The surface covered by this binder was a helical patch on a DUF6166 domain-containing protein from Salinirubrum litoreum. Valine, alanine and leucine side chains formed a small hydrophobic area there, bordered by glutamates, a threonine and an arginine. The binder was a 63-residue miniprotein with two helices, and each variant was built on the running best, the leading design at that point. All structures and binding outcomes described here came from computation, and none was measured.

Target sequence: MYDENPTHRPPLTGYRGRYAHRHAIVERLPDRTRLSPARSRTLRTHSRGFEWGYAGSGPSQLGLAILLDYTRDEAVALDYYQAFTREVITGLDGTWELSTAEIDTVLRALGVTTPNRVTSRTAQERLDG

Starting binder: SRIRRLLQSLLFFLRKIEILEEDAAAAPNAPSAEAEGRQSFYERSLARAESKKAELIEEIKKQ

In the starting model, the binder's first helix supplied most of the interface. Its Phe12 nestled against the target's Glu87, Val106, Ala109 and Leu110, while Arg15, Lys16, Ile19 and Leu20 together covered the target's Thr105, Arg108 and Ala109. At either end of this stretch, binder Ser9 hydrogen-bonded to target Glu87 and binder Asp23 formed a salt bridge with target Arg108. From the second helix, Phe41 reached the target's Ala101 and Glu102.

## Phe12→Arg

The predicted interaction between the target and the Phe12→Arg variant suffered. Phenylalanine had rested against the target's Glu87, Val106, Ala109 and Leu110, but with arginine the binder could not be placed reliably. Although arginine might seem a good partner for Glu87, the rest of this spot is nonpolar, and burying a charge there probably cost more than any pairing could repay. The starting design remained the running best.

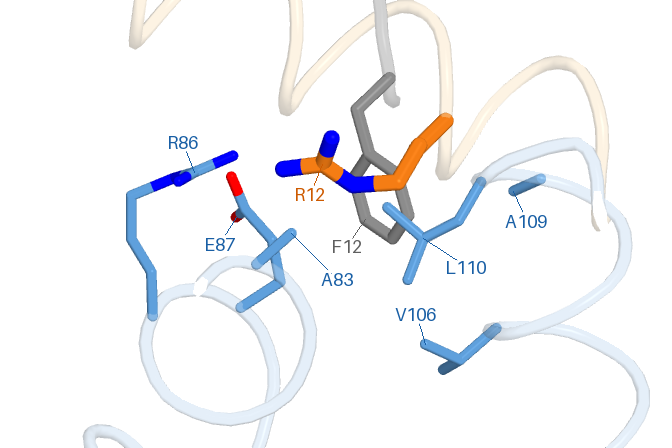
Phe12→Arg overlaid on the earlier design's pose, with the old side chain in gray, the new one in orange, and target residues including Glu87, Val106, Ala109 and Leu110 in blue. Dashes in these pictures mark polar contacts in a single prediction; the text follows the consensus of the predictions, so the two can differ.

## Gln39→Glu

With Gln39→Glu in place, the target was predicted to be engaged far better than by the running best. Neither side chain at this second-helix position made a lasting contact with the target, so direct contacts did not explain the gain. The added negative charge may have influenced the binder's own helices. This variant became the running best.

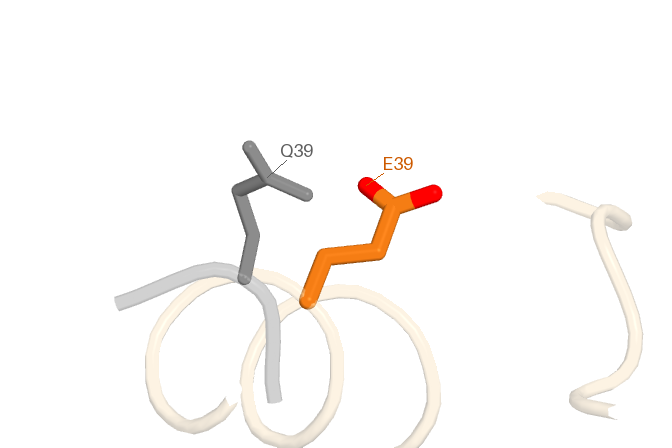
Gln39→Glu, with no target residue near enough to be drawn.

## Ala27→Ser

Once Ala27→Ser was made, the modelled interaction with the target was severely undermined. Ala27 sat in the loop between the binder's helices and had no regular partner on the target, yet the serine variant lacked a dependable binding position. One possibility is that the hydroxyl changed the loop's preferred shape, and with it the arrangement of the helices. Alanine stayed.

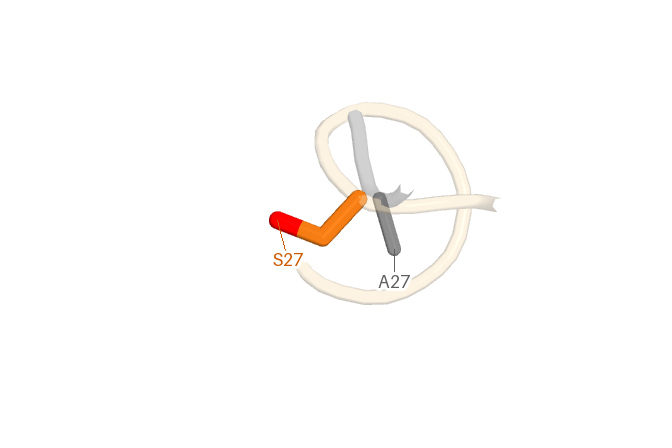
Ala27→Ser, with no target residue within drawing range.

## Arg15→Tyr and Leu20→Ile

The computed interaction between the target and the variant carrying Arg15→Tyr and Leu20→Ile suffered badly. On the first helix, Arg15 had leaned on target Ala109 and Leu20 on target Thr105, and afterward no trustworthy complex emerged. Tyrosine replaces a flexible chain with a rigid ring, while isoleucine branches closer to the backbone than leucine. Either could have spoiled the fit, and both were dropped.

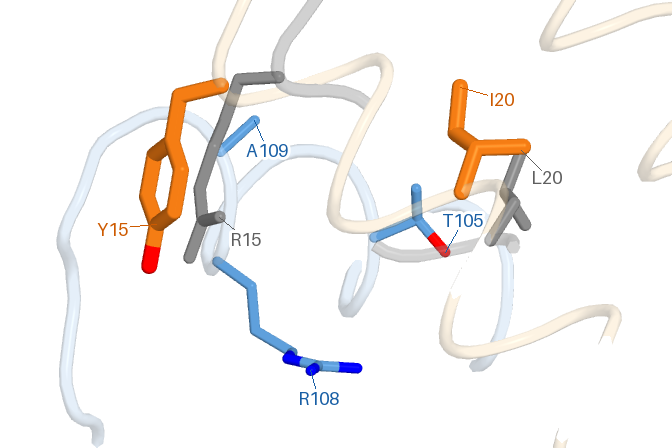
Arg15→Tyr and Leu20→Ile beside target Thr105, Arg108 and Ala109.

## Lys53→Arg

With Lys53→Arg in place, the target was predicted to be engaged about as well as by the running best. This second-helix position had no persistent contact with the target before or after, and the swap conserved its positive charge, which likely left the interface undisturbed. The substitution was not kept.

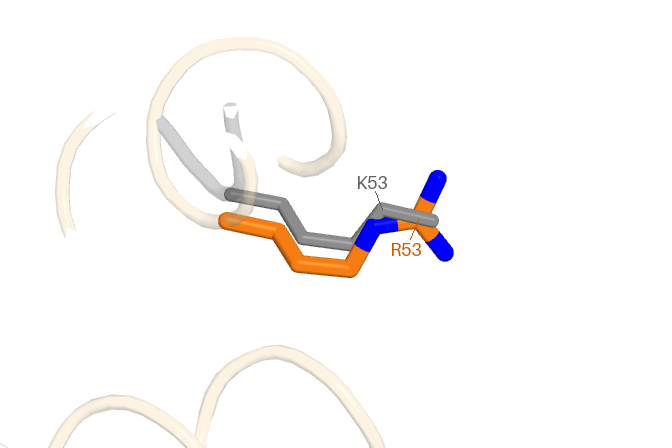
Lys53→Arg, with no target residue close enough to appear.

## Phe12→Arg and Arg48→Ile

Once Phe12→Arg and Arg48→Ile were made, the predicted interaction was greatly weakened. In the running best, Phe12 covered the hydrophobic patch and Arg48, on the second helix, formed a salt bridge with target Glu102. The variant gave up both the ring and that charge pair, and its placement became uncertain. Phe12→Arg had already hurt alone, though in an earlier design, so the share due to Arg48→Ile was unclear. Neither was carried forward.

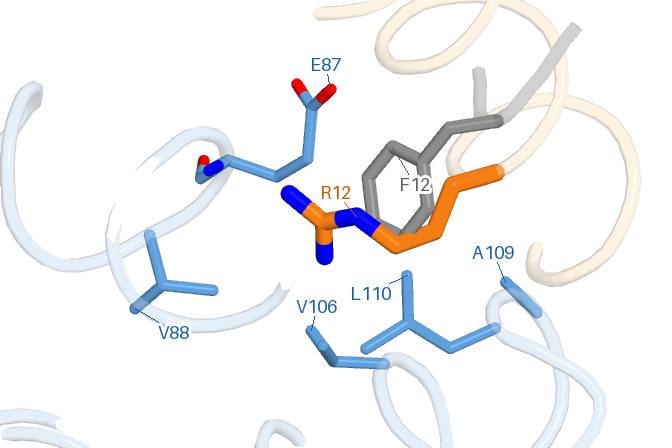
Phe12→Arg overlaid on the earlier design's pose, with target Glu87, Val88, Val106, Ala109 and Leu110.

## Lys16→Val and Ser51→Gly

The modelled interaction between the target and the variant combining Lys16→Val and Ser51→Gly benefited. Lys16, on the first helix, had lain against target Thr105, whereas the shorter valine only grazed Thr105 and Ala109. Position 51, on the second helix, held no stable contact in either form. A compact, uncharged side chain may have suited the edge of the hydrophobic patch, but neither substitution was tried alone. Both entered the running best.

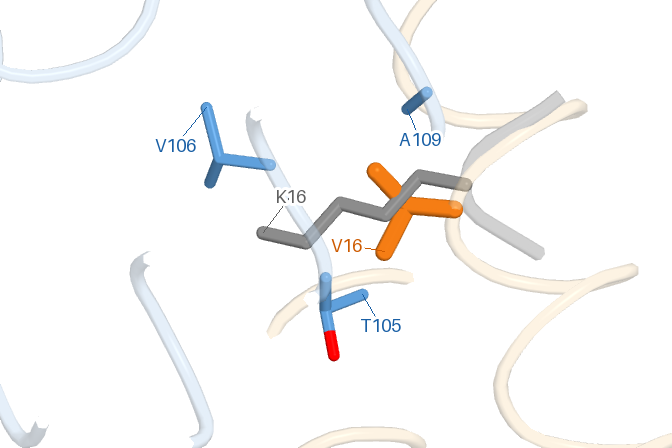
Lys16→Val with target Thr105, Val106 and Ala109.

## Arg15→Lys

With Arg15→Lys in place, the computed hold on the target roughly matched that of the running best. Lysine rested on target Ala109 just as arginine had. Both offer a run of methylene groups ahead of a positive tip, and that may be all an alanine needs from a neighbor. Arg15 was retained.

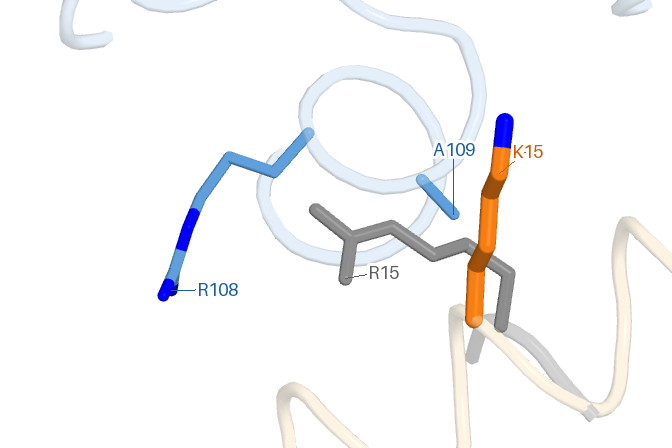
Arg15→Lys next to target Arg108 and Ala109.

## Phe12→Lys

Once Phe12→Lys was made, the predicted interaction was sharply undermined. In place of the ring's contacts with target Glu87, Val106, Ala109 and Leu110, there was no convincing bound arrangement. As with arginine, a flexible, positively charged chain appeared to be a poor replacement for a broad nonpolar face. Phenylalanine stayed.

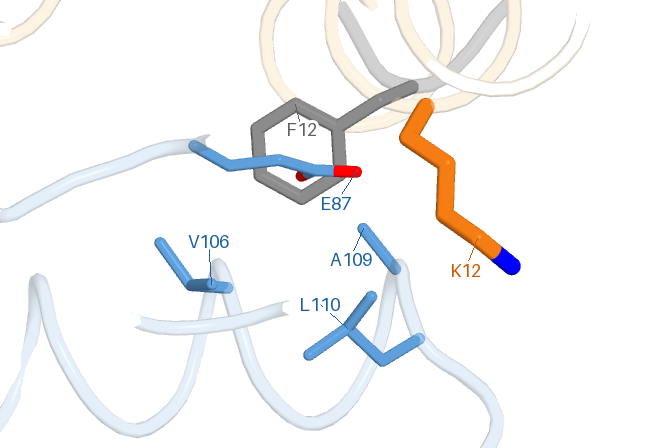
Phe12→Lys with target Glu87, Val106, Ala109 and Leu110.

## Phe12→Glu

The computed interaction between the target and the Phe12→Glu variant suffered heavily. The ring that had covered the patch was gone, and again the binder could not be positioned with any certainty. Glutamate would bring a negative charge close to target Glu87 while offering little to the hydrophobic residues nearby. Since both signs of charge had fared poorly, losing the ring was the likeliest common cause. The variant was set aside.

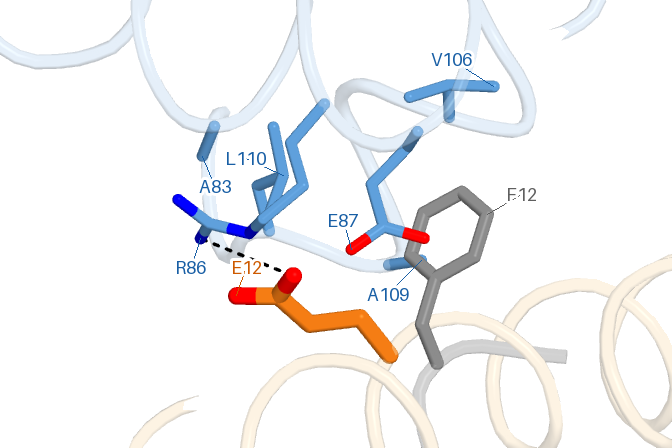
Phe12→Glu with target residues including Arg86, Glu87, Val106, Ala109 and Leu110.

## Ser9→Thr

With Ser9→Thr in place, the target was predicted to be engaged worse than by the running best. Threonine kept serine's hydrogen bond to target Glu87 and also pressed against that residue, so no lost contact accounted for the decline. Its extra methyl group may have crowded the site or sat less comfortably in the first helix. Ser9 remained.

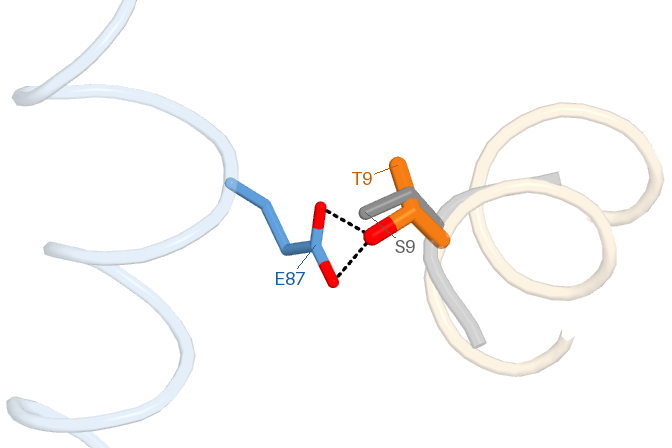
Ser9→Thr beside target Glu87.

## Leu20→Ala and Phe41→His

Once Leu20→Ala and Phe41→His were made, the modelled interaction was undermined. Alanine scarcely reached target Thr105, which leucine had covered, and histidine met target Ser99 instead of phenylalanine's partners, Ala101 and Glu102. Binder Val16 gained a firmer contact with Thr105, but apparently that did not compensate. Both substitutions reduced the nonpolar surface offered to the target, so either could have been responsible. Neither was kept.

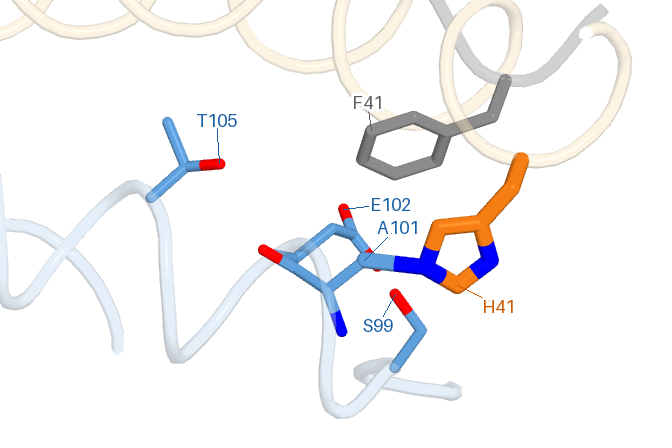
Phe41→His with target Ser99, Ala101, Glu102 and Thr105.

## Ser9→Asn

The predicted interaction between the target and the Ser9→Asn variant suffered greatly. Serine had hydrogen-bonded to target Glu87, whereas the asparagine variant yielded no reliable complex. Asparagine can also donate a hydrogen bond, but it is larger and does so with a different reach and geometry. Taken with the threonine result, this suggested a spot best suited to a small hydroxyl side chain. Serine stayed.

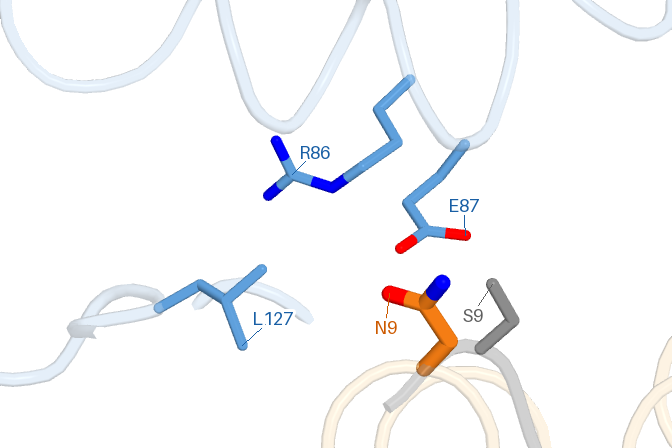
Ser9→Asn with target Arg86, Glu87 and Leu127.

## Phe12→Tyr

With Phe12→Tyr in place, modelled binding was weaker than for the running best. Tyrosine touched the same target residues as phenylalanine (Glu87, Val106, Ala109 and Leu110) and, unlike the charged replacements, preserved a defined complex. The ring therefore seemed to fit, while its hydroxyl may have been too bulky or too polar for these surroundings. Phe12 was retained.

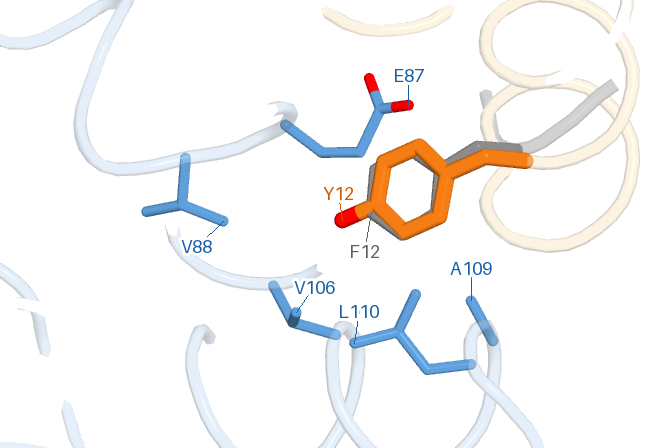
Phe12→Tyr among target Glu87, Val88, Val106, Ala109 and Leu110.

## Leu10→Tyr

Once Leu10→Tyr was made, the predicted interaction was greatly strengthened. Neither residue at this first-helix position held a consistent contact with the target, but the contacts of the second helix shifted. Binder Phe41 left target Ala101 and gained Thr105. Binder Arg44 took over the salt bridge to target Glu102 from Arg48, which now hydrogen-bonded to the backbone of target Glu87.

The tyrosine plausibly acted indirectly, by adjusting how the binder's helices sat together and what they presented to the target. This variant became the running best.

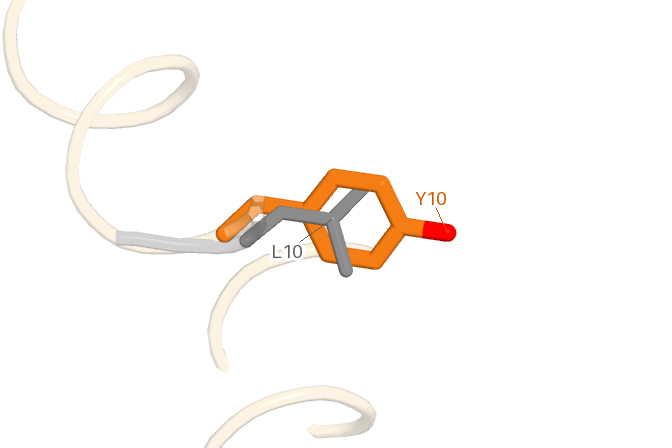
Leu10→Tyr, with no target residue near enough to be shown.

## Arg44→Val

The computed interaction between the target and the Arg44→Val variant was essentially unaffected. Valine lost the salt bridge to target Glu102 and found no other steady partner. Salt bridges open to water often contribute little, because both charges are already well solvated, and this one seemed unlikely to explain the preceding gain. Arg44 stayed in the running best.

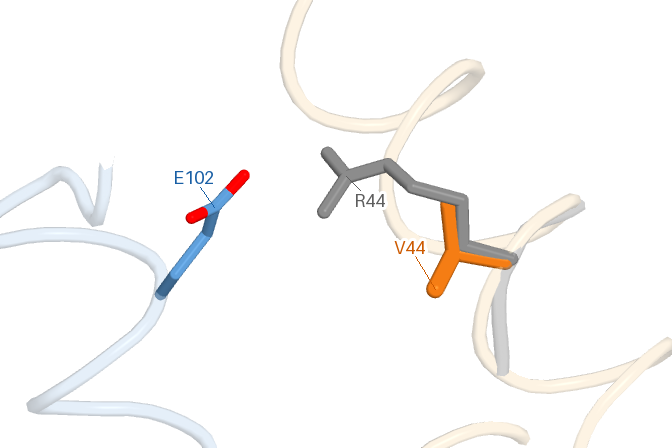
Arg44→Val with target Glu102.

## Arg5→Ser

With Arg5→Ser in place, the target was predicted to be engaged about as well as by the running best. Near the start of the first helix, neither residue kept up a contact with the target, so the long, charged side chain appeared dispensable. The substitution was not adopted.

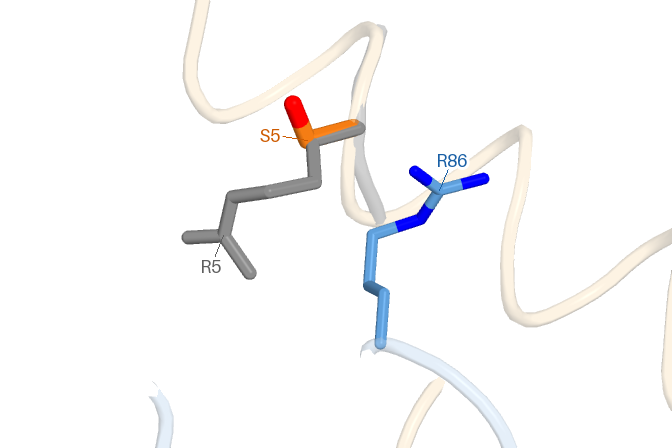
Arg5→Ser with target Arg86.

## The best design and what the target favored

The best design overall was the Leu10→Tyr variant, which also carried Gln39→Glu, Lys16→Val and Ser51→Gly. It was predicted to bind far better than the starting design, and its interface was modelled with confidence.

Final binder: SRIRRLLQSYLFFLRVIEILEEDAAAAPNAPSAEAEGRESFYERSLARAEGKKAELIEEIKKQ

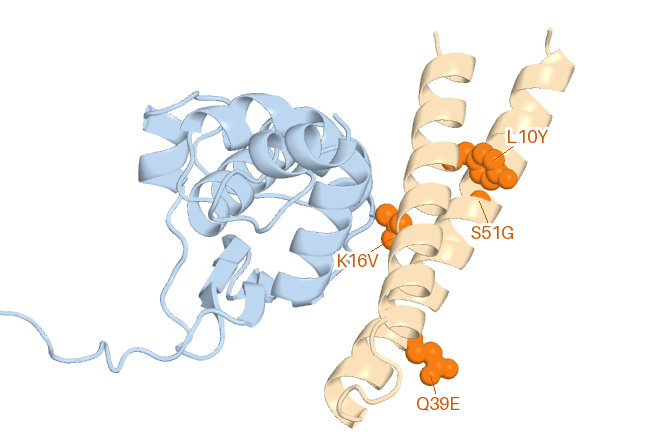
The whole final complex, with the target in pale blue, the binder in pale orange and the side chains that differ from the start as orange spheres.

Most clearly, the predictions favored phenylalanine at binder position 12, set against the target's Glu87, Val106, Ala109 and Leu110, and a small serine at position 9 to hydrogen-bond with Glu87. In the final model, that glutamate also received packing from binder Phe13 and a hydrogen bond to its backbone from binder Arg48.

Farther along, the binder's hydrophobic Ile19, Leu20 and Phe41 gathered around target Thr105, and its acidic Asp23 paired with target Arg108, though none of these was varied alone. Position 15 accepted either arginine or lysine over target Ala109, and the salt bridge from position 44 appeared optional. The largest predicted gains came from tyrosine at 10 and glutamate at 39, neither in steady contact with the target, while valine at 16 and glycine at 51 helped as a pair.

The predictions disfavored a charge or even an added hydroxyl at binder position 12, threonine or asparagine at 9, and serine at loop position 27. They also disfavored both paired substitutions that replaced Leu20, one with Arg15→Tyr and the other with Phe41→His. Overall, they favored a binder that kept a nonpolar ring on the hydrophobic patch, a small hydrogen-bond donor beside it and hydrophobic cover over the target's Thr105.